# Mutational analysis of a minibinder against phosphopantetheine adenylyltransferase

The target is phosphopantetheine adenylyltransferase from Euryarchaeota.

Target sequence: MTRKYKKIAFSGSFAPLHKGHELVIRKAITLSESLVIGLTSDEYLRRKGVFMPYNKRKEELEKLFSKLNFDKYEIVEINGPFDEKAMDKDIEAIILTEENLDKGKKLNEIRESRGIKPLDLVVIPLVLAEDGEKISSTRIRRGEIDRNGRIIKNKVRN

Starting minibinder sequence: MKKYSKKEKEEIARQFLEALRKGEYLGYSEDEARYVLRSFGFNEEEIEKVIKQWRKIKRELLQ

Predicted starting complex, target first:
């Protein structure tokens, strides 16, 4: 079966990696021969108040790709959604959740201003938690839901 | 790895402790908190100063 793209990008903080990210990556693998993951730097994340080290986030992604038996990927460090690595001419598409569509459009404006072909914007619906709200890394870090979107009940201290 | 000045490390520490005060990272062990600080180039003396505050804040939040 012929895949639509040779190279697709997916970028994020993955702080932590969760079910929503996994489903996006599974979709990306069906669409493209190879995948570039733009993984945000520790400096970028700290400016947003997020303190999950790059190497730990990278290790979790590597474990996921191993579980998926997919080896045609590259993880690159980025300092934001408009990093120079997003200007790579070989990238044909970027896969995004609904909330990131505006960033994808802006990225294409920047690519076009530099004479680089715009990316196809592949938009995926947000994955919902058990309570009908989105799965997000912030909710996981706060202990509201687990990585699969299940509600975490009251716990004993520690 | 980016190198951070003393002033930058002080700001990083404040931001990290503030994230904890907002309820993030309550599930982090002390070793995980130390790893975060090492990833920003803190030495062991600098880490111990922040971890003392980390313990106090975490204890207060988990009461």
């Amino acid at each position: 079966m012929t895949r639509k793209y040779k190279k697709i990008a997916f970028s994020g903080s993955f702080a932590p990696l969760h079910k929503g990210h996994e489903l996006v990556i599974r979709k990306a693998i069906t669409l493209s021969e190879s995948l570039v993951i733009g993984l945000t730097s520790d400096e970028y994340l700290r400016r947003k108040g997020v303190f999950m080290p790059y190497n730990k986030r990278k290790e979790e992604l590597e474990k996921l790709f191993s579980k998926l038996n997919f080896d045609k990927y590259e993880i690159v460090e980025i300092n934001g959604p408009f990093d120079e690595k997003a200007m790579d001419k070989d990238i044909e598409a970027i896969i995004l959740t609904e909330e990131n569509l505006d960033k994808g459009k802006k990225l294409n404006e920047i690519r076009e201003s530099r004479g680089i072909k715009p990316l196809d914007l592949v938009v995926i619906p947000l994955v919902l938690a058990e309570d009908g709200e989105k799965i997000s890394s912030t909710r996981i870090r706060r202990g509201e839901i687990d990585r699969n979107g299940r509600i975490i009940k009251n716990k004993v201290r520690n | 790895m980016k190198k951070y000045s003393k002033k930058e490390k002080e700001e990083i520490a404040r931001q990290f402790l503030e994230a904890l005060r907002k309820g993030e990272y309550l599930g982090y062990s002390e070793d995980e908190a130390r790893y975060v600080l090492r990833s920003f180039g803190f030495n062991e003396e600098e880490i111990e100063k922040v971890i003392k505050q980390w313990r106090k804040i975490k204890r207060e939040l988990l009461q």

All structures and binding effects described here are computed predictions, and none is an experimental measurement.

## 1. Q15E and V36T

The double mutant Q15E/V36T leaves predicted affinity about unchanged. In the binder's first helix, Q15 hydrogen-bonds to target R46 and rests against target F51; glutamate keeps the packing and turns the hydrogen bond into a salt bridge. In the second helix, threonine is close to valine in size, retains its contact with target P53 and also reaches F51. The binder loop between these helices adds contacts with target G49 and R141, yet no net benefit follows, and the starting design remains the current lead.

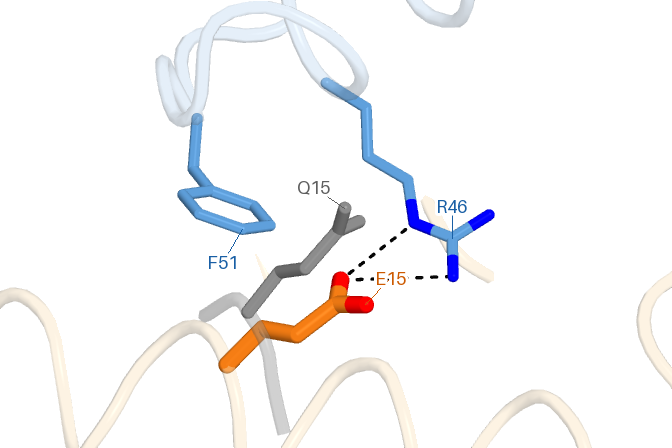
Q15E beside target R46 and F51, with the old side chain in gray, the new one in orange and the target's residues in blue. In every panel, a dashed line is a polar contact in that particular model; a bond that most other predictions lack is treated as absent in the text.

## 2. Q15E

On its own, Q15E is predicted to be harmless but of no benefit. The salt bridge to target R46 forms again, and the pose shifts. Binder G27 and Y28 engage target R141, and binder E32 pairs with target R157, while binder F40 loses its packing against R46. These changes may offset one another, and the mutation is not retained here.

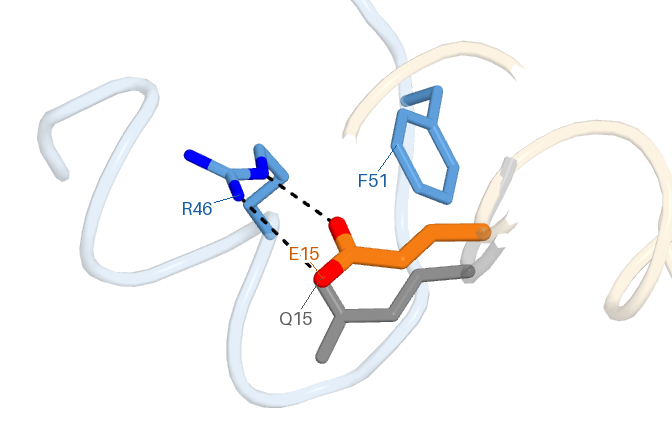
Q15E with target R46 and F51.

## 3. E24T

With E24T, computed binding goes down. E24 lies in the loop after the binder's first helix and forms salt bridges with target R141 and R142. The mutant cannot be placed reliably on the target, so its contacts are unknown. Threonine is short and uncharged, and plausibly can neither pair with these arginines nor reach far enough to pack against them.

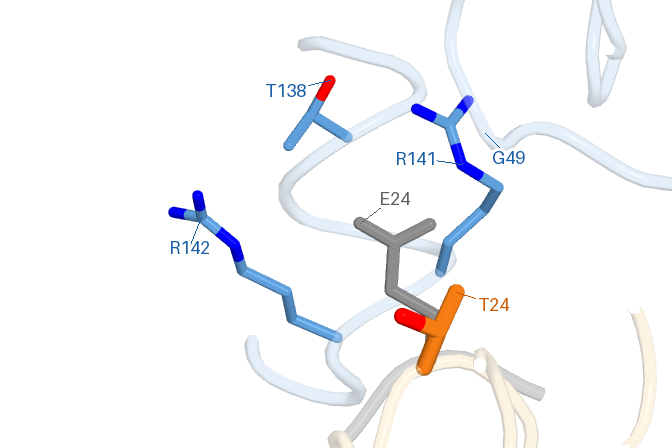
E24T near target G49, T138, R141 and R142.

## 4. K2R and E24W

The K2R/E24W mutant scores level with the current lead. Near the binder's N-terminus, arginine preserves the salt bridge from K2 to target E43 and adds packing there, though it still sits near the like charge of target R47. W24 gives up the glutamate's salt bridges but lies against target R142. A charge at position 24 therefore seems dispensable in this pairing, perhaps because a broad ring offers contact that threonine cannot. Neither mutation is kept.

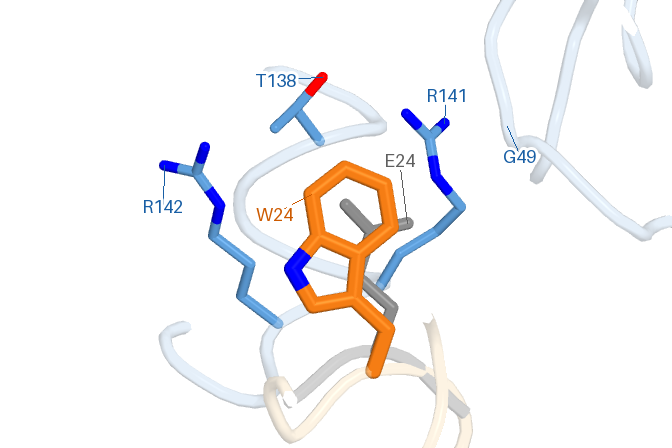
E24W near target G49, T138, R141 and R142.

## 5. Y25F and V36G

Combining Y25F with V36G brings a predicted loss, and no dependable binding mode emerges. In the current lead, loop residue Y25 packs against target F51 and R141 and hydrogen-bonds to the backbone of both. Phenylalanine keeps the ring but lacks the hydroxyl. Glycine removes the side chain that covers target P53 and may also loosen the binder's second helix. Either mutation could be responsible.

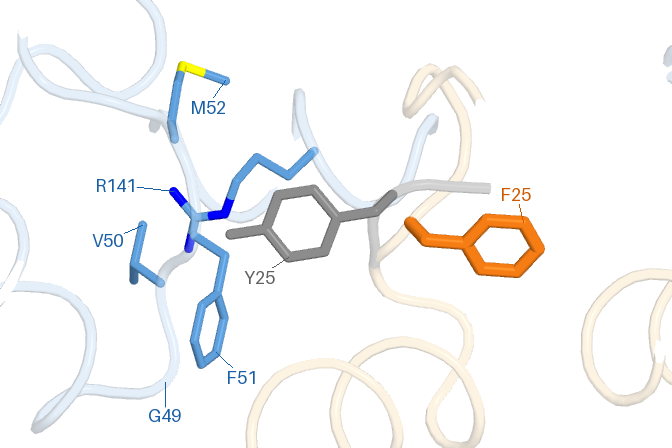
Y25F, with the mutant laid onto the earlier design's pose, among target G49, V50, F51, M52 and R141.

## 6. Y4R and K58A

Predicted affinity falls for Y4R with K58A, whose position on the target is uncertain. Binder Y4 hydrogen-bonds to target E43, whereas K58, in the binder's third helix, has no lasting contact with the target. Arginine could in principle pair with E43, but would also bring positive charge near target R46. That is a possible cause, although an indirect effect of K58A cannot be excluded.

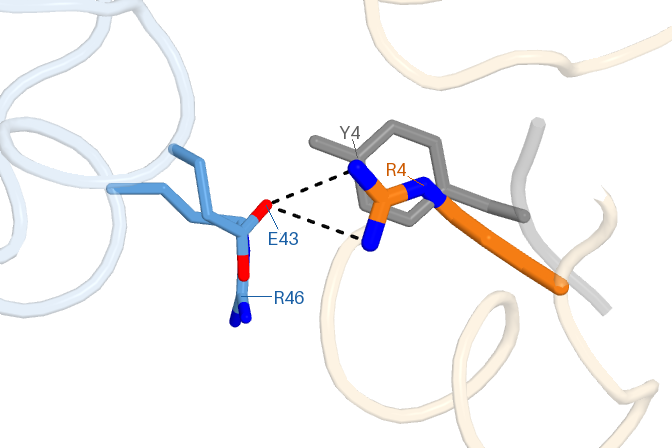
Y4R beside target E43 and R46.

## 7. V36Y and L62W

Together, V36Y and L62W are predicted to be harmful, and the model settles on no clear pose. Binder V36 fits against target P53, where the much larger tyrosine may crowd the interface. L62, near the end of the binder's third helix, makes no consistent target contact in the current lead. The effects of the two enlargements cannot be separated.

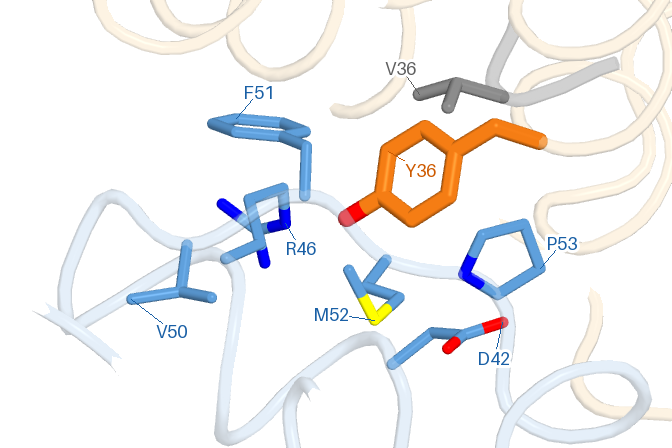
V36Y amid target D42, R46, V50, F51, M52 and P53.

## 8. F40W

F40W scores below the current lead. F40, at the end of the binder's second helix, packs against target D42, R46 and F51. Tryptophan preserves aromatic character, but the resulting complex is too uncertain to interpret. Its fused rings may be too wide for a space that accommodates phenylalanine.

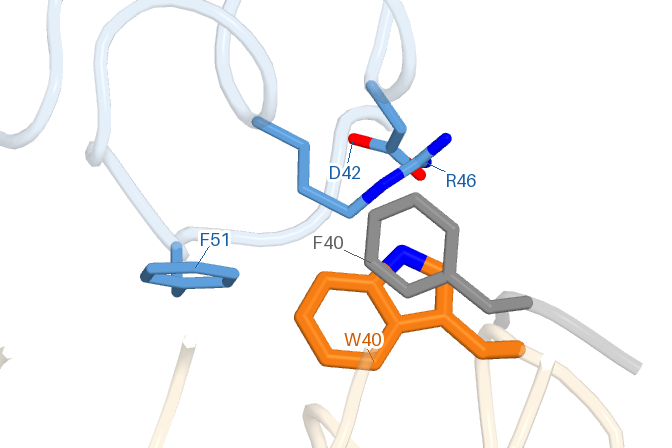
F40W with target D42, R46 and F51.

## 9. K56E

The charge reversal K56E makes little difference to computed binding. This position in the binder's third helix has no persistent contact with the target as either lysine or glutamate, which probably explains the tolerance. The starting design is still the current lead.

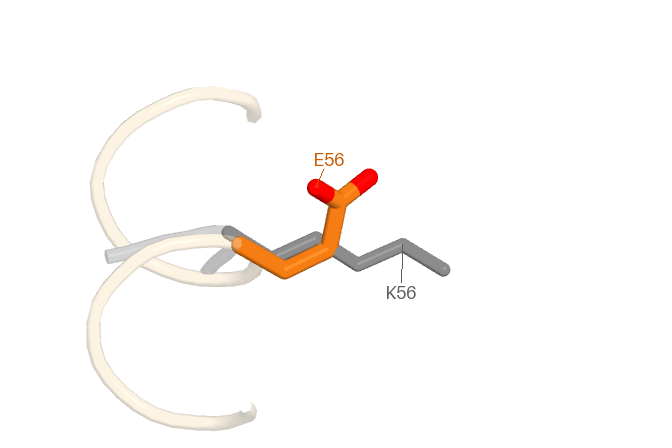
K56E, with no target residue close enough to be drawn.

## 10. Y25H and F40Y

Y25H with F40Y produces a large predicted gain, and this mutant becomes the current lead. H25 only grazes target F51 and R141, giving up the hydrogen bonds made by Y25. Y40 still packs against target R46 and F51, though no longer against D42. The pose shifts: binder Y28 now lies against F51 and R141, binder G27 forms a backbone hydrogen bond with R141, and binder K2 moves clear of target R47.

The smaller histidine may let the loop settle so that Y28 takes over from Y25, or the new tyrosine may seat the helix better. Neither mutation is tested alone, so the credit belongs to the pair.

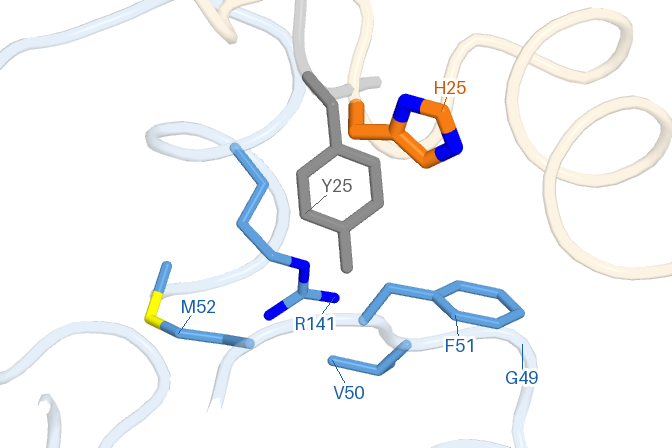
Y25H among target G49, V50, F51, M52 and R141.

## 11. H25W and S29Q

Computed binding drops sharply with H25W and S29Q, and the mutant has no well-defined placement. Both binder loop residues make only marginal contact in the current lead, H25 with target F51 and R141, and S29 with target R157. Light contact need not mean spare room: either larger side chain could disturb the loop that presents G27 and Y28.

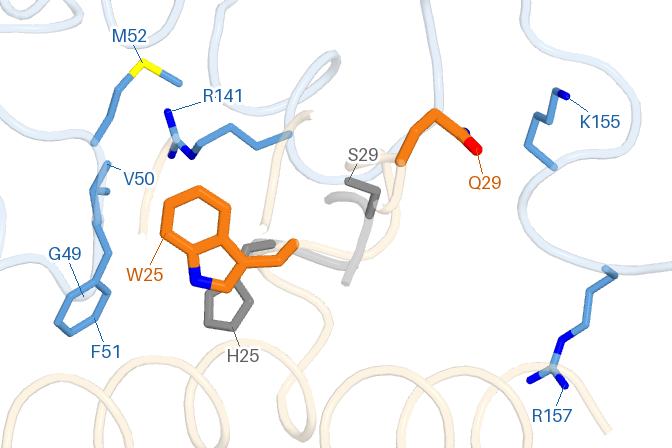
H25W and S29Q near target F51, M52, R141, K155 and R157.

## 12. L26K

L26K is predicted to be neutral and is not adopted. Binder L26 just brushes target R141 and R142, whereas K26 makes a backbone hydrogen bond with R141 and packs against R142. The hydrogen bond requires no particular side chain, and any benefit from closer packing may be cancelled by placing a positive charge beside the arginines.

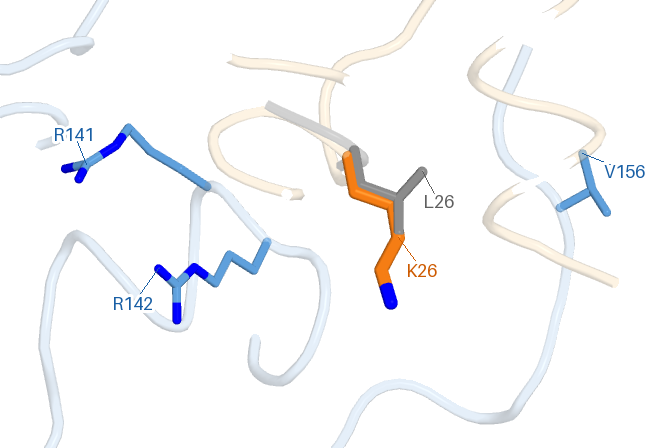
L26K beside target R141, R142 and V156.

## 13. F16L

Predicted affinity falls with F16L. Like the phenylalanine it replaces in the binder's first helix, leucine touches target F51, but the surroundings rearrange. Binder H25 moves onto target V50 and F51, hydrogen-bonding to the latter's backbone, while binder Y28 and Y40 lose contact with F51. The ring at position 16 appears to help organize the aromatic cluster around F51, and the new H25 contacts do not compensate.

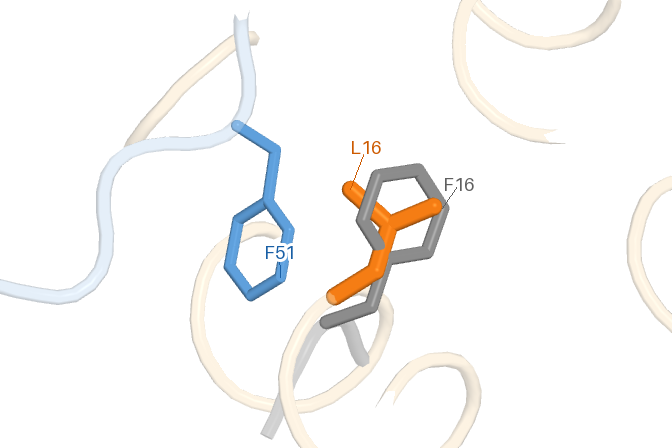
F16L against target F51.

## 14. Y40Q

Y40Q causes a large predicted loss. Glutamine hydrogen-bonds to target R46, but surrenders the tyrosine's packing against both R46 and F51. A flat ring can cover an arginine side chain and a neighboring phenylalanine at once, and a flexible amide seems a poor substitute for that surface.

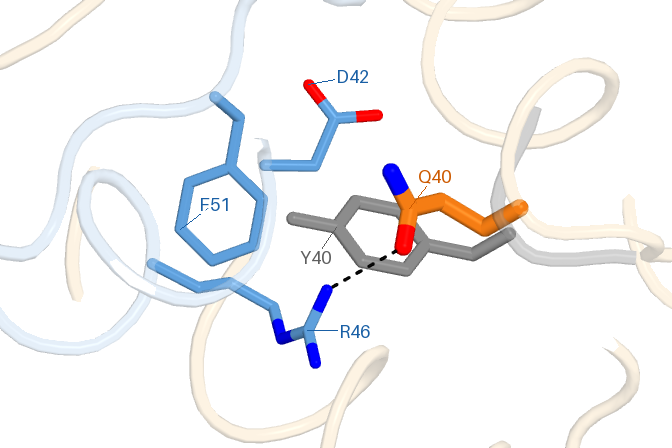
Y40Q with target D42, R46 and F51.

## 15. K2I and F16L

The K2I/F16L mutant scores far below the current lead. Isoleucine abolishes the salt bridge from binder position 2 to target E43. L16 still touches target F51, and binder H25 again moves onto target V50 and F51. Because the predicted loss exceeds that for F16L alone, K2I probably adds a cost in this background, plausibly through the missing charge pair.

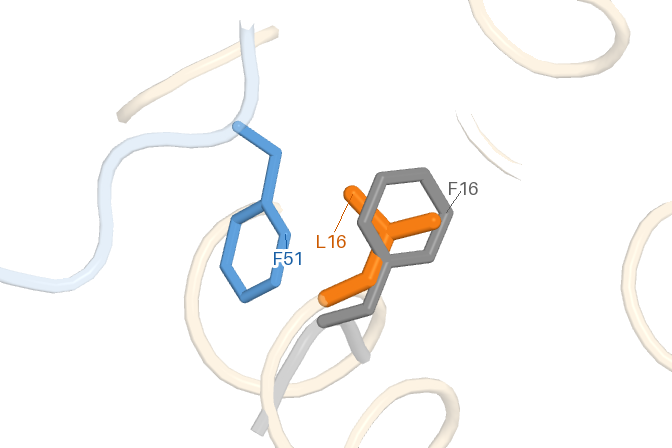
F16L, from the double mutant, beside target F51.

## 16. F16N

F16N is predicted to be very harmful. Asparagine remains in contact with target F51, and binder H25 shifts as it does with leucine, but binder Y28 loses F51 and binder Y40 loses target R46. The order of phenylalanine, leucine and then asparagine suggests that position 16 needs hydrophobic bulk, preferably aromatic.

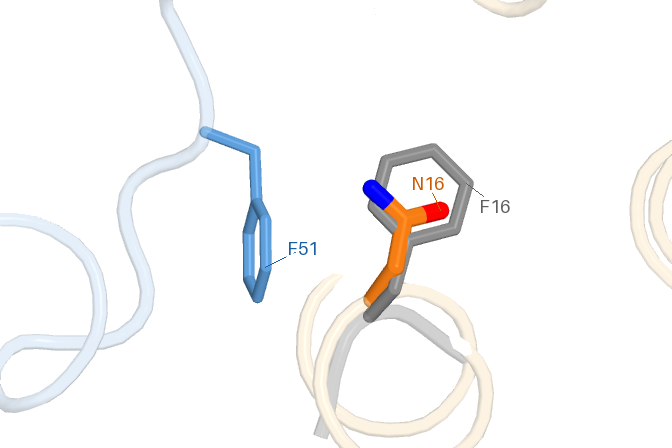
F16N next to target F51.

## 17. Q15E

Introduced into the Y25H/F40Y background, Q15E raises predicted affinity, and the resulting triple mutant becomes the current lead. Glutamate replaces the hydrogen bond to target R46 with a salt bridge and no longer packs against target F51. The same mutation is neutral in the starting design, where position 40 loses its contact with R46. Here Y40 keeps that contact, so the charge pair may add to the packing instead of displacing it.

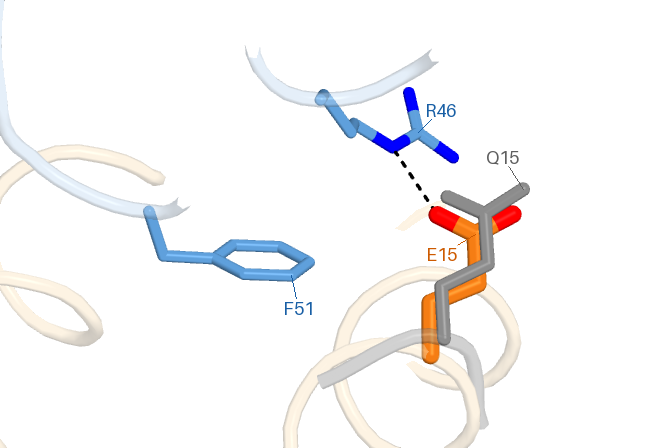
Q15E in the Y25H/F40Y background, with target R46 and F51.

## 18. L26F and Y40I

Computed binding goes down for L26F with Y40I. In the current lead, binder L26 makes a backbone hydrogen bond with target R141 and packs against R142; phenylalanine keeps both and also reaches target V156. Isoleucine, however, loses the tyrosine's hold on target R46 and F51. Binder I12 and E15 gain contact with F51, and binder L61 bonds to the backbone of target R157, without making up the deficit. Given the result for Y40Q, the missing ring is the likelier cause, though the two mutations are not separated.

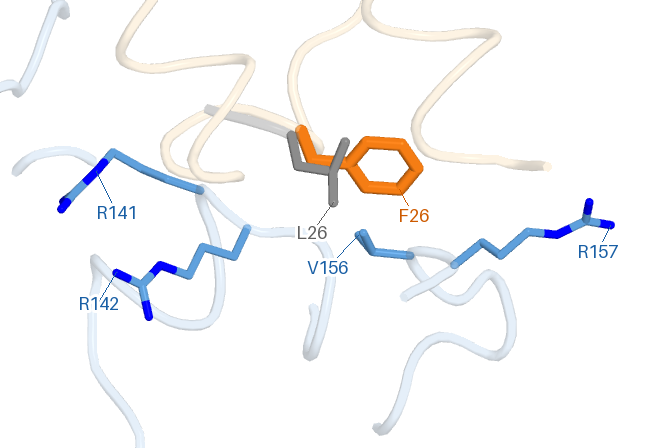
L26F near target R141, R142, V156 and R157.

## 19. L62F

With L62F, predicted affinity falls steeply. In the current lead, binder L62 packs against V156 in the target's C-terminal tail, whereas phenylalanine lies against target K155 instead. A good aliphatic fit may be lost, but so small a change in contacts does not readily explain the size of the effect.

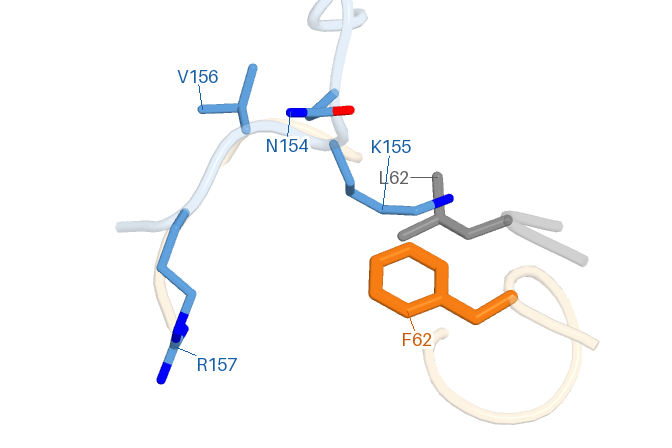
L62F beside target N154, K155, V156 and R157.

## The final design and what the target favors

The best design carries Q15E, Y25H and F40Y. It scores far above the starting design, and its interface is predicted with confidence.

Final minibinder sequence: MKKYSKKEKEEIAREFLEALRKGEHLGYSEDEARYVLRSYGFNEEEIEKVIKQWRKIKRELLQ

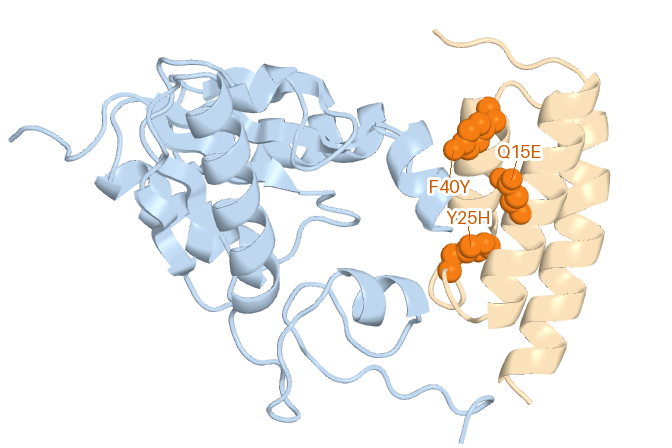
The whole final complex, with the target in pale blue, the binder in pale orange and the side chains that differ from the start as orange spheres.

The predictions favor a hydrophobic, largely aromatic cluster around target F51, formed by binder F16, A19, Y28, V36 and Y40. Position 16 does best as phenylalanine. Position 40 suits a single aromatic ring spanning target R46 and F51, with tyrosine favored in combination with H25. Position 36 appears to need a compact side chain such as valine or threonine, which joins binder Y35 and S39 over target P53.

Around this core, the models favor acidic partners for the target's basic residues: binder E15 for R46, once H25 and Y40 are present, E24 for R141 and R142, and E32 for target K56. The backbone of binder L26 and G27 holds target R141, while Y28 bonds to the backbone of F51. At the edges, the predictions support keeping binder Y4 against target E43 and binder L62 against target V156. A basic residue at position 2 also seems prudent, although its salt bridge is not a steady feature of the final model.

The predictions argue against smaller or polar replacements for F16, tryptophan or non-aromatic residues at position 40, threonine at position 24 and phenylalanine at position 62. Glycine or tyrosine at position 36 and tryptophan at position 25 are also suspect, though each appears only in a double mutant. Throughout, the models favor preserving the packing around target F51 and R46 over adding contacts elsewhere at its expense.